Engineer: Which surface of the target does the binder cover?

Analyst: It lies across several strands and an adjoining loop of the single-stranded DNA-binding protein from Ignavibacteriota. All structures and binding effects here are computed, not measured.

Engineer: The target sequence is: MAISLNRVTLIGNLGADPDMKSIPQGNSVCTISLATTDSYKDKSGEFKETTEWHRIVFWDSLADLASKYLKKGSKIYVEGKLKHRSYEKDGITRYMTEIQARSMIMLSKEVEGTPYQKSASPEPETFDDASFSDTTAAAAEDDIPF

The starting design, a 72-residue minibinder, is: SAAYRFFRAVPLDELARFLREEGYSPGNQFRYLGIARLIQAGILTEELYRRVLADQEDDNQRVRRRFLARNQ

Computed backbone of the complex, before any changes:
Amino acid sequence: MAISLNRVTLIGNLGADPDMKSIPQGNSVCTISLATTDSYKDKSGEFKETTEWHRIVFWDSLADLASKYLKKGSKIYVEGKLKHRSYEKDGITRYMTEIQARSMIMLSKEVEGTPYQKSASPEPETFDDASFSDTTAAAAEDDIPF
Amino acid sequence: SAAYRFFRAVPLDELARFLREEGYSPGNQFRYLGIARLIQAGILTEELYRRVLADQEDDNQRVRRRFLARNQ
């Protein structure tokens, strides 16, 4: 039981394809870079944009889900906790902040595995978002605790 | 938006069954259910929805129309 609150919620876009790895204990770990962009008006009335980059780490079933469905540009909602860590490289202590994801919701359209090339025009009158692939990984672990 | 209000009101189990029976891909099933869950949890307000999901509004309206046409 936690005696404090450490929670981060973000909506943003992936900056690169997920980086999937297995560690020696056999766990899966997947890391992404997520961009969040704010806009504001400066004193002269001009719109300015700032982008913050976030390192998100997914473990086990979330790692599998992220690696299967996310790609550069994917938009997601992620909830997790801040993890500050350090490591040494070449005698120098380096610091980083990661977000250990607890849940993730895809917010961009899935495009993999569909052979809908005949509808290359911008907007066909009939939609064809029908799924023809029933992968067990996609259907397996979705019990998100929202 | 009519799509936002639809996702706010639809029972999640009915939406899940509809998406599966209409043959949506597993990833798109999770996406539409996820949008509905965030809206119903109050995390995705209508203003935030319009800001971050504007590029998907047409797709979201199509889900709404298909659901309503099938379930009267």

The first step is S25Y+N28Q+R31T+R66V. What do those binder residues touch?

Analyst: R31 lies along the target's M106, L107, S108 and K109. S25 grazes target E110, N28 grazes K109 and E110, and R66 has no lasting partner. The variant is far inferior by the score, with no reliable placement on the target. Threonine probably cannot match arginine's reach, though any of the four substitutions could be responsible.

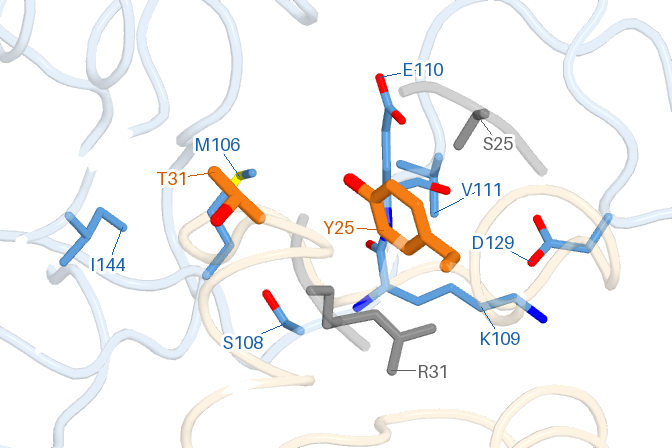
R31T and S25Y are overlaid on the earlier pose near target M106, S108, K109 and E110, with old side chains gray, new ones orange and target residues blue. In every panel, a dashed line is a polar contact in that particular model; the text goes by what most predictions agree on, which may be fewer bonds.

Engineer: What about R66F alone?

Analyst: Replacing this free arginine in helix 5 leaves the score about level. The binder repositions and F66 meets the target's P115, but the extra nonpolar contact appears to add little. The starting design remains the incumbent, the best so far.

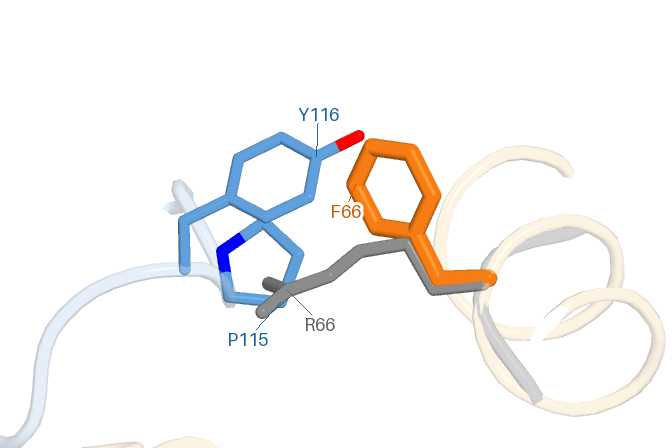
R66F is shown with target P115 and Y116, the old binder overlaid on the new pose.

Engineer: And D59E?

Analyst: D59, also in helix 5, rests against the target's K109 and forms a salt bridge with it. The variant roughly ties, so D59 stays. E59 keeps the bridge in an altered pose, and binder L53 reaches target L107. Either acid seems able to serve this lysine.

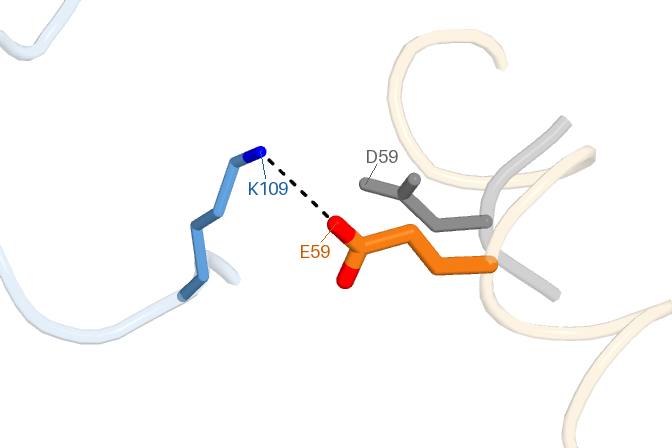
D59E is shown with target K109.

Engineer: How does G27A+F30N+Q56I+Q61D fare?

Analyst: G27 hydrogen-bonds through its backbone to target E110, and Q56 bonds to the backbone of target L107. F30 and Q61 have no consistent partners. This combination is superior by the score and becomes the incumbent.

In a changed pose, N30 hydrogen-bonds to the target's M106 backbone and contacts M106, F127 and F132. A27 meets target Y69, I56 leans on K109, and L53 gains L107, while D61 stays free. Asparagine's amide can pair with exposed backbone as phenylalanine cannot, a plausible contribution, although the four substitutions share the credit.

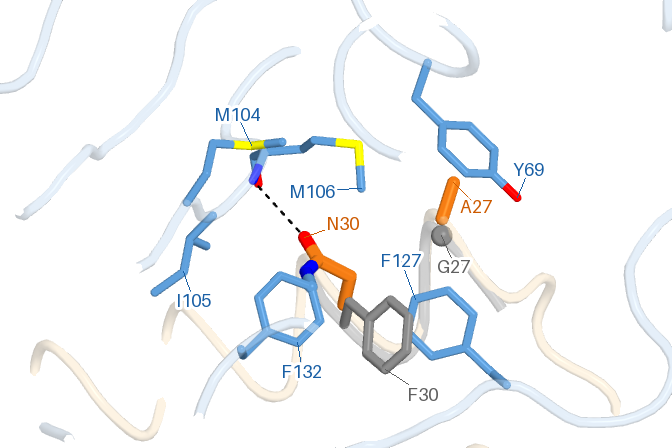
F30N and G27A are shown near target Y69, M106, F127 and F132, the old binder overlaid on the new pose.

Engineer: Next comes S25A+L38A+I56H+D59L.

Analyst: L38, in helix 3, sits against the target's Y77 and I105. I56 contacts target K109, D59 now only skims it, and S25 is free. By the score the result is far inferior, and no dependable complex emerges. Shrinking L38 may leave a hydrophobic gap, and D59L removes a charge complementary to K109, but these effects cannot be separated.

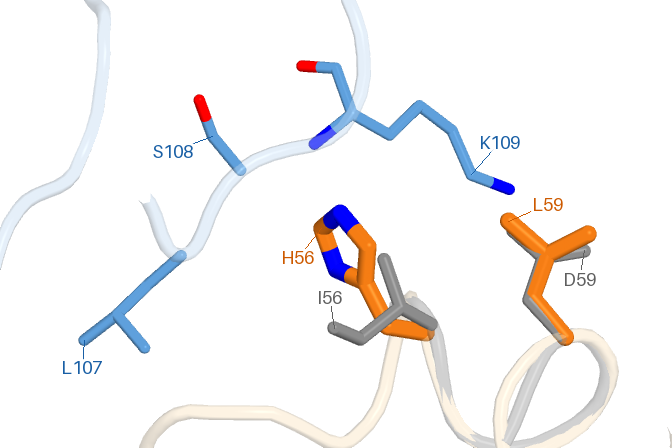
I56H and D59L are overlaid on the earlier pose beside target L107, S108 and K109.

Engineer: What happens with L38W?

Analyst: It replaces that same leucine against target Y77 and I105, and proves far inferior to the incumbent. The binder's placement becomes uncertain. Tryptophan is hydrophobic too, so its bulk or shape probably disturbs how the helix sits on these strands.

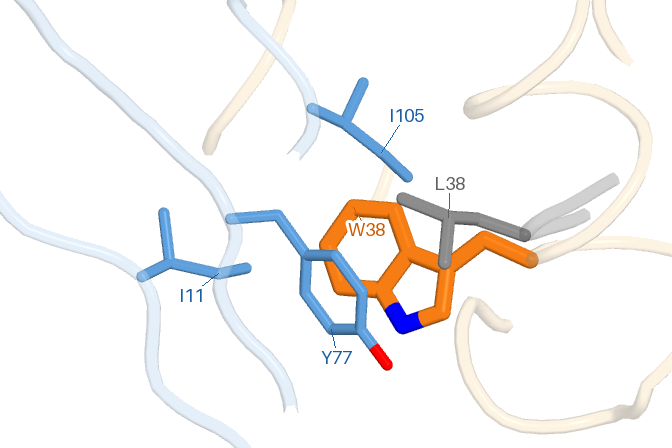
L38W is shown with target I11, Y77 and I105.

Engineer: And N30V+L44V+L53N?

Analyst: N30 holds the target's M106 backbone, L44 brushes target I11, and L53 covers L107. The score falls a long way, and the variant finds no convincing pose. Valine has no side-chain hydrogen bond to offer, and asparagine is a poor partner for leucine, so either loss could matter.

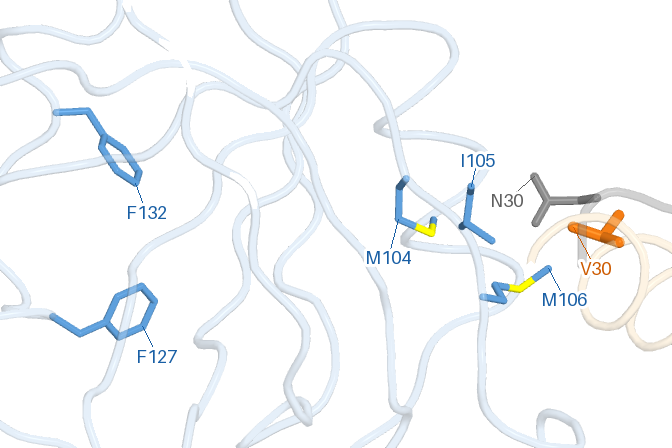
N30V is shown near target M104, I105, M106, F127 and F132.

Engineer: What does N28E do?

Analyst: N28, in helix 3, has no persistent target contact at this point. The substitution is superior by the score and is carried forward. E28 has no partner either, but nearby N30 gains a second backbone hydrogen bond, to target M104. Glutamate may help settle the start of the helix, though its contacts do not explain the gain.

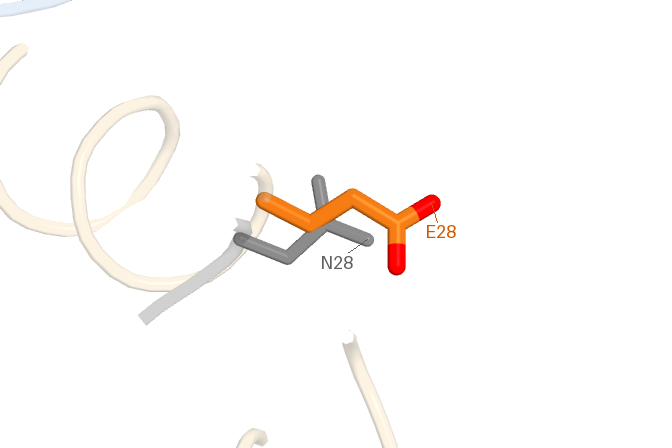
N28E is shown with no target residue close enough to be drawn.

Engineer: Now A41R+I56E+L68I.

Analyst: A41 and L68 make no regular contact, while I56 lightly touches the target's L107 and K109. This variant comes out inferior by the score. R41 just reaches target E79, E56 lies against S108, and I68 remains free. N30 also loses its bond to M104, which may contribute, but no single substitution can be blamed.

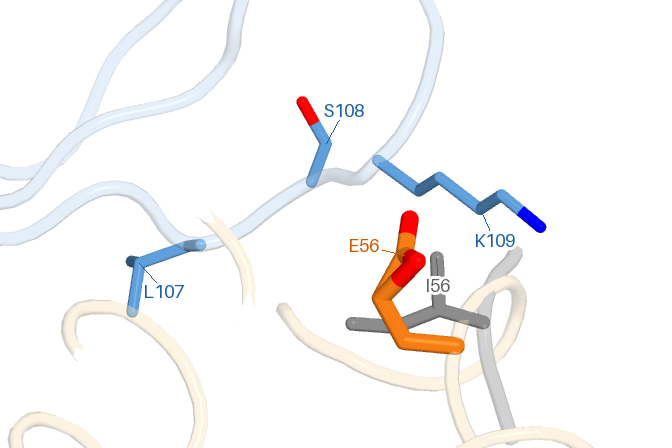
I56E is shown with target L107, S108 and K109.

Engineer: How about N30G+R31F+L53I+D55G?

Analyst: N30 bonds to the target's M104 and M106 backbone. R31 spans target M106 through K109 and bonds to the S108 backbone, L53 contacts L107, and D55 is free. The outcome is far inferior by the score, without a trustworthy pose. Removing two neighboring hydrogen-bonding side chains is a likely cause, and the added glycines may also loosen the binder.

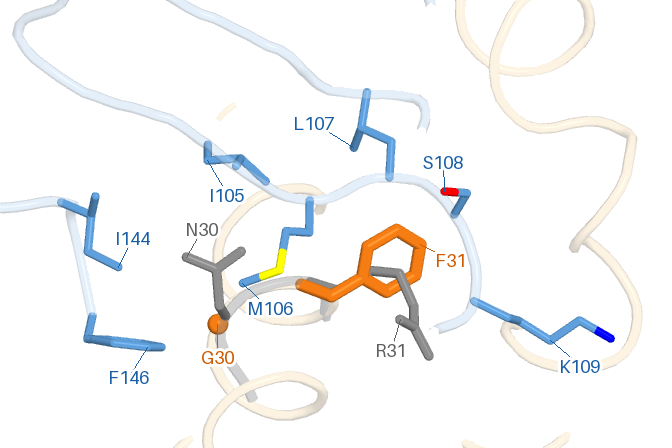
R31F and N30G are overlaid on the earlier pose near target M106, L107, S108 and K109.

Engineer: Then A27N+R37A+V52E+I56E?

Analyst: A27 nestles against the target's Y69 and M106, and R37 touches F146. V52 contacts target I11 and bonds through its backbone to K75, while I56 skims L107 and K109. The incumbent stands, as this set is far inferior.

The binder moves. N27 keeps Y69 and bonds to target E112, E52 keeps I11 and forms a salt bridge with K75, E56 meets S108, and A37 has no partner. N30, although unchanged, loses its hold on M104 and M106. The new polar contacts apparently fail to compensate.

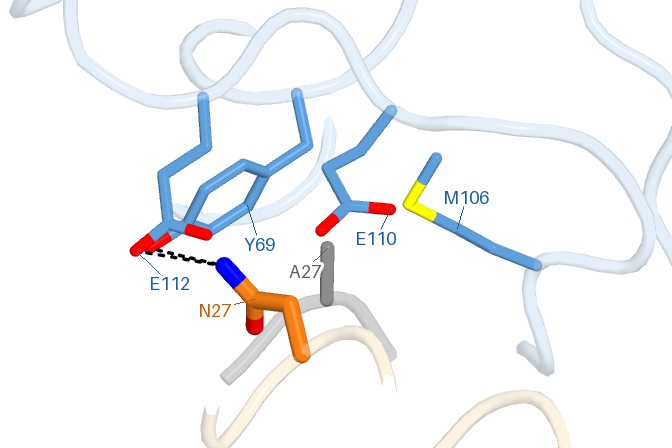
A27N is shown with target Y69, M106, E110 and E112.

Engineer: What about A41R+V63F+L68I?

Analyst: None of the three original residues touches the target consistently. The score rates the combination superior, making it the incumbent. R41 only grazes target E79, and F63 and I68 stay off the interface. A27 gains target E110, while R31 loses its contacts with S108.

These contacts do little to explain the improvement. A41R and L68I also appeared in the inferior variant with I56E, which suggests that I56E hurts, V63F helps, or both.

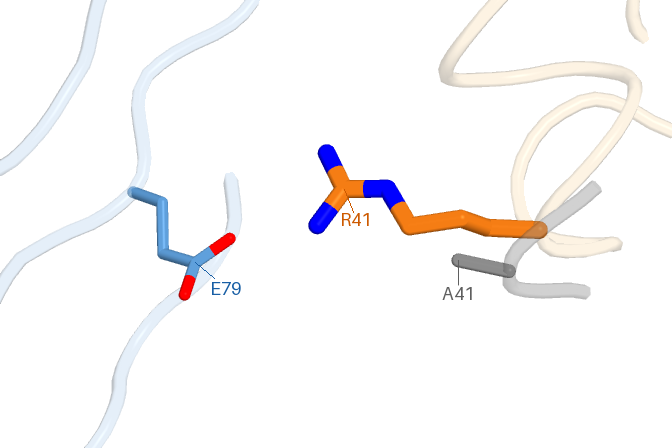
A41R is shown with target E79.

Engineer: And P26A?

Analyst: P26, in helix 3, rests on the target's Y69. There is no real change by the score, and proline stays. A26 keeps that contact, so a small nonpolar side chain seems sufficient. Elsewhere, R31 loses a salt bridge with target E110 and R41 approaches the like-charged target R7, with no evident net cost.

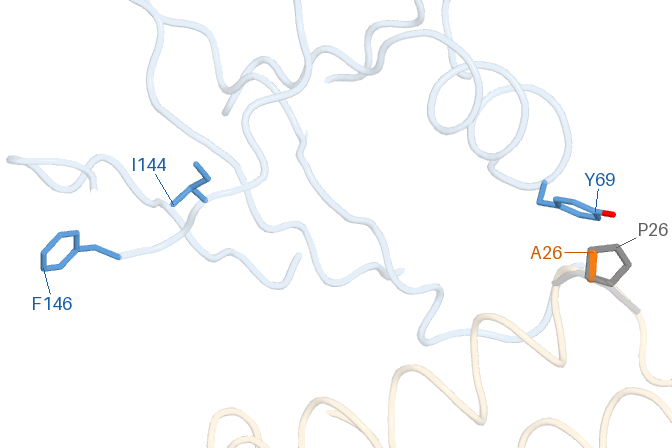
P26A is shown with target Y69, I144 and F146.

Engineer: How does R31Q+L38W+V52F+D55Y compare?

Analyst: R31 covers the target's M106, L107 and K109 and pairs with E110. L38 sits on target Y77 and I105, V52 makes its backbone bond to K75, and D55 is free. The variant is far inferior by the score.

Q31 retains only M106, and A27 loses E110. W38 contacts I11, Y77 and I105, F52 meets I11, and Y55 touches K75 and L107, bonding to the L107 backbone. Binder I35 also reaches L107. The added aromatic contacts do not rescue the design. L38W was damaging alone, and R31's lost reach may add to that.

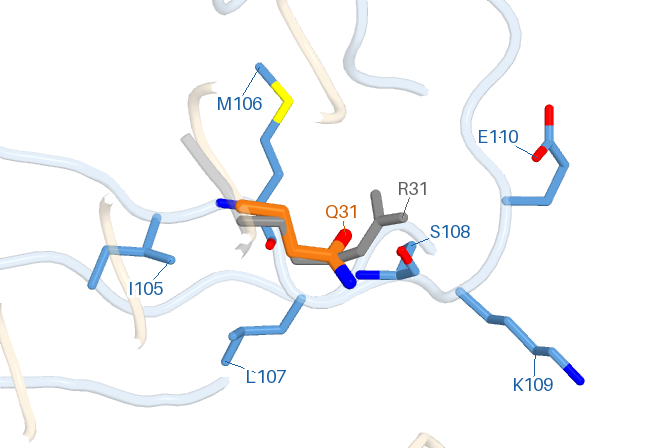
R31Q is shown with target M106, L107, K109 and E110.

Engineer: What about R41H?

Analyst: R41 has only its faint contact with target E79. The two designs are about equal by the score, and the incumbent is kept. H41 makes no sustained contact, suggesting that arginine's approach to E79 contributes little.

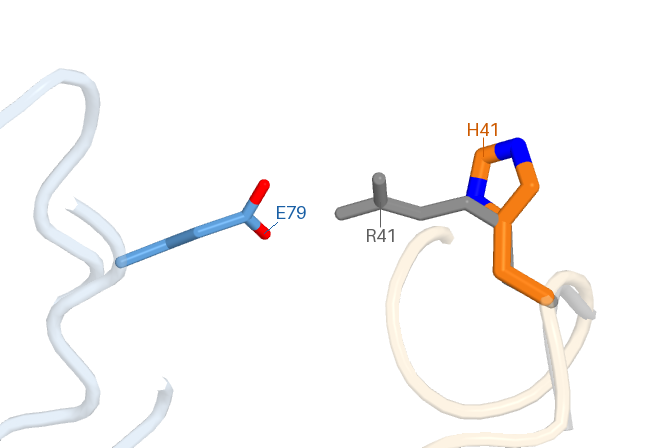
R41H is shown with target E79.

Engineer: And N30S?

Analyst: N30 lies against target M106 and bonds to the backbone of M104 and M106. By the score, serine is far inferior. The binder settles differently, S30 touches target F127 instead, and A27 loses M106. Serine can hydrogen-bond, but it is shorter and lacks the amide, so it probably cannot bridge the same backbone groups.

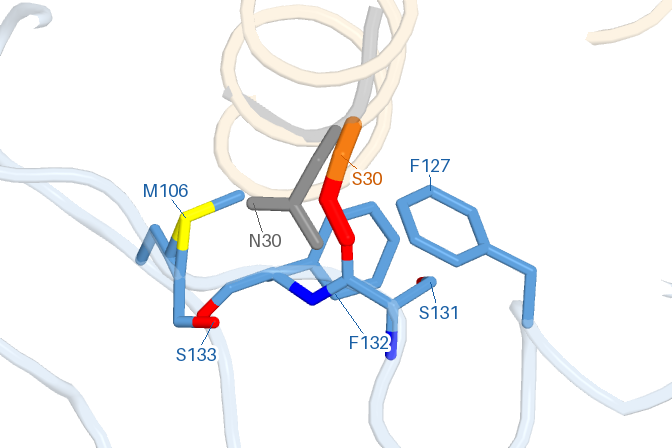
N30S is shown near target M106, F127 and F132, the old binder overlaid on the new pose.

Engineer: Which design is best overall?

Analyst: The one carrying G27A+N28E+F30N+A41R+Q56I+Q61D+V63F+L68I. It is far superior to the start by the score, with a confidently predicted interface. Its sequence is: SAAYRFFRAVPLDELARFLREEGYSPAEQNRYLGIARLIQRGILTEELYRRVLADIEDDNDRFRRRFIARNQ

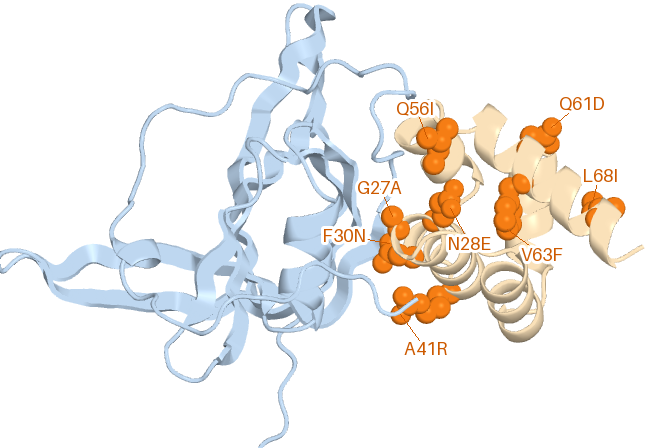
The whole final complex shows the target in pale blue, the binder in pale orange and side chains that differ from the start as orange spheres.

Engineer: So what does this target want from a binder?

Analyst: The predictions favor asparagine at binder position 30, bonding to the target's M104 and M106 backbone, and leucine at 38 against Y77 and I105. Single substitutions support both. They also favor glutamate at 28, although it makes no direct contact.

R31 appears useful for its long, positively charged side chain, which follows the target's M106, L107 and K109 and pairs with E110, but it was only replaced in combinations. Small nonpolar residues at 26 and 27 meet target Y69. I43 contacts Y77, the backbone of V52 bonds to K75, and L53 covers L107. Target K109 is served by I56 and an acid at 59.

The predictions argue against serine at 30, tryptophan at 38 and, less certainly, glutamate at 56. Above all, they disfavor gaining peripheral contacts at the expense of the hold on the target's M104 to M106 strand.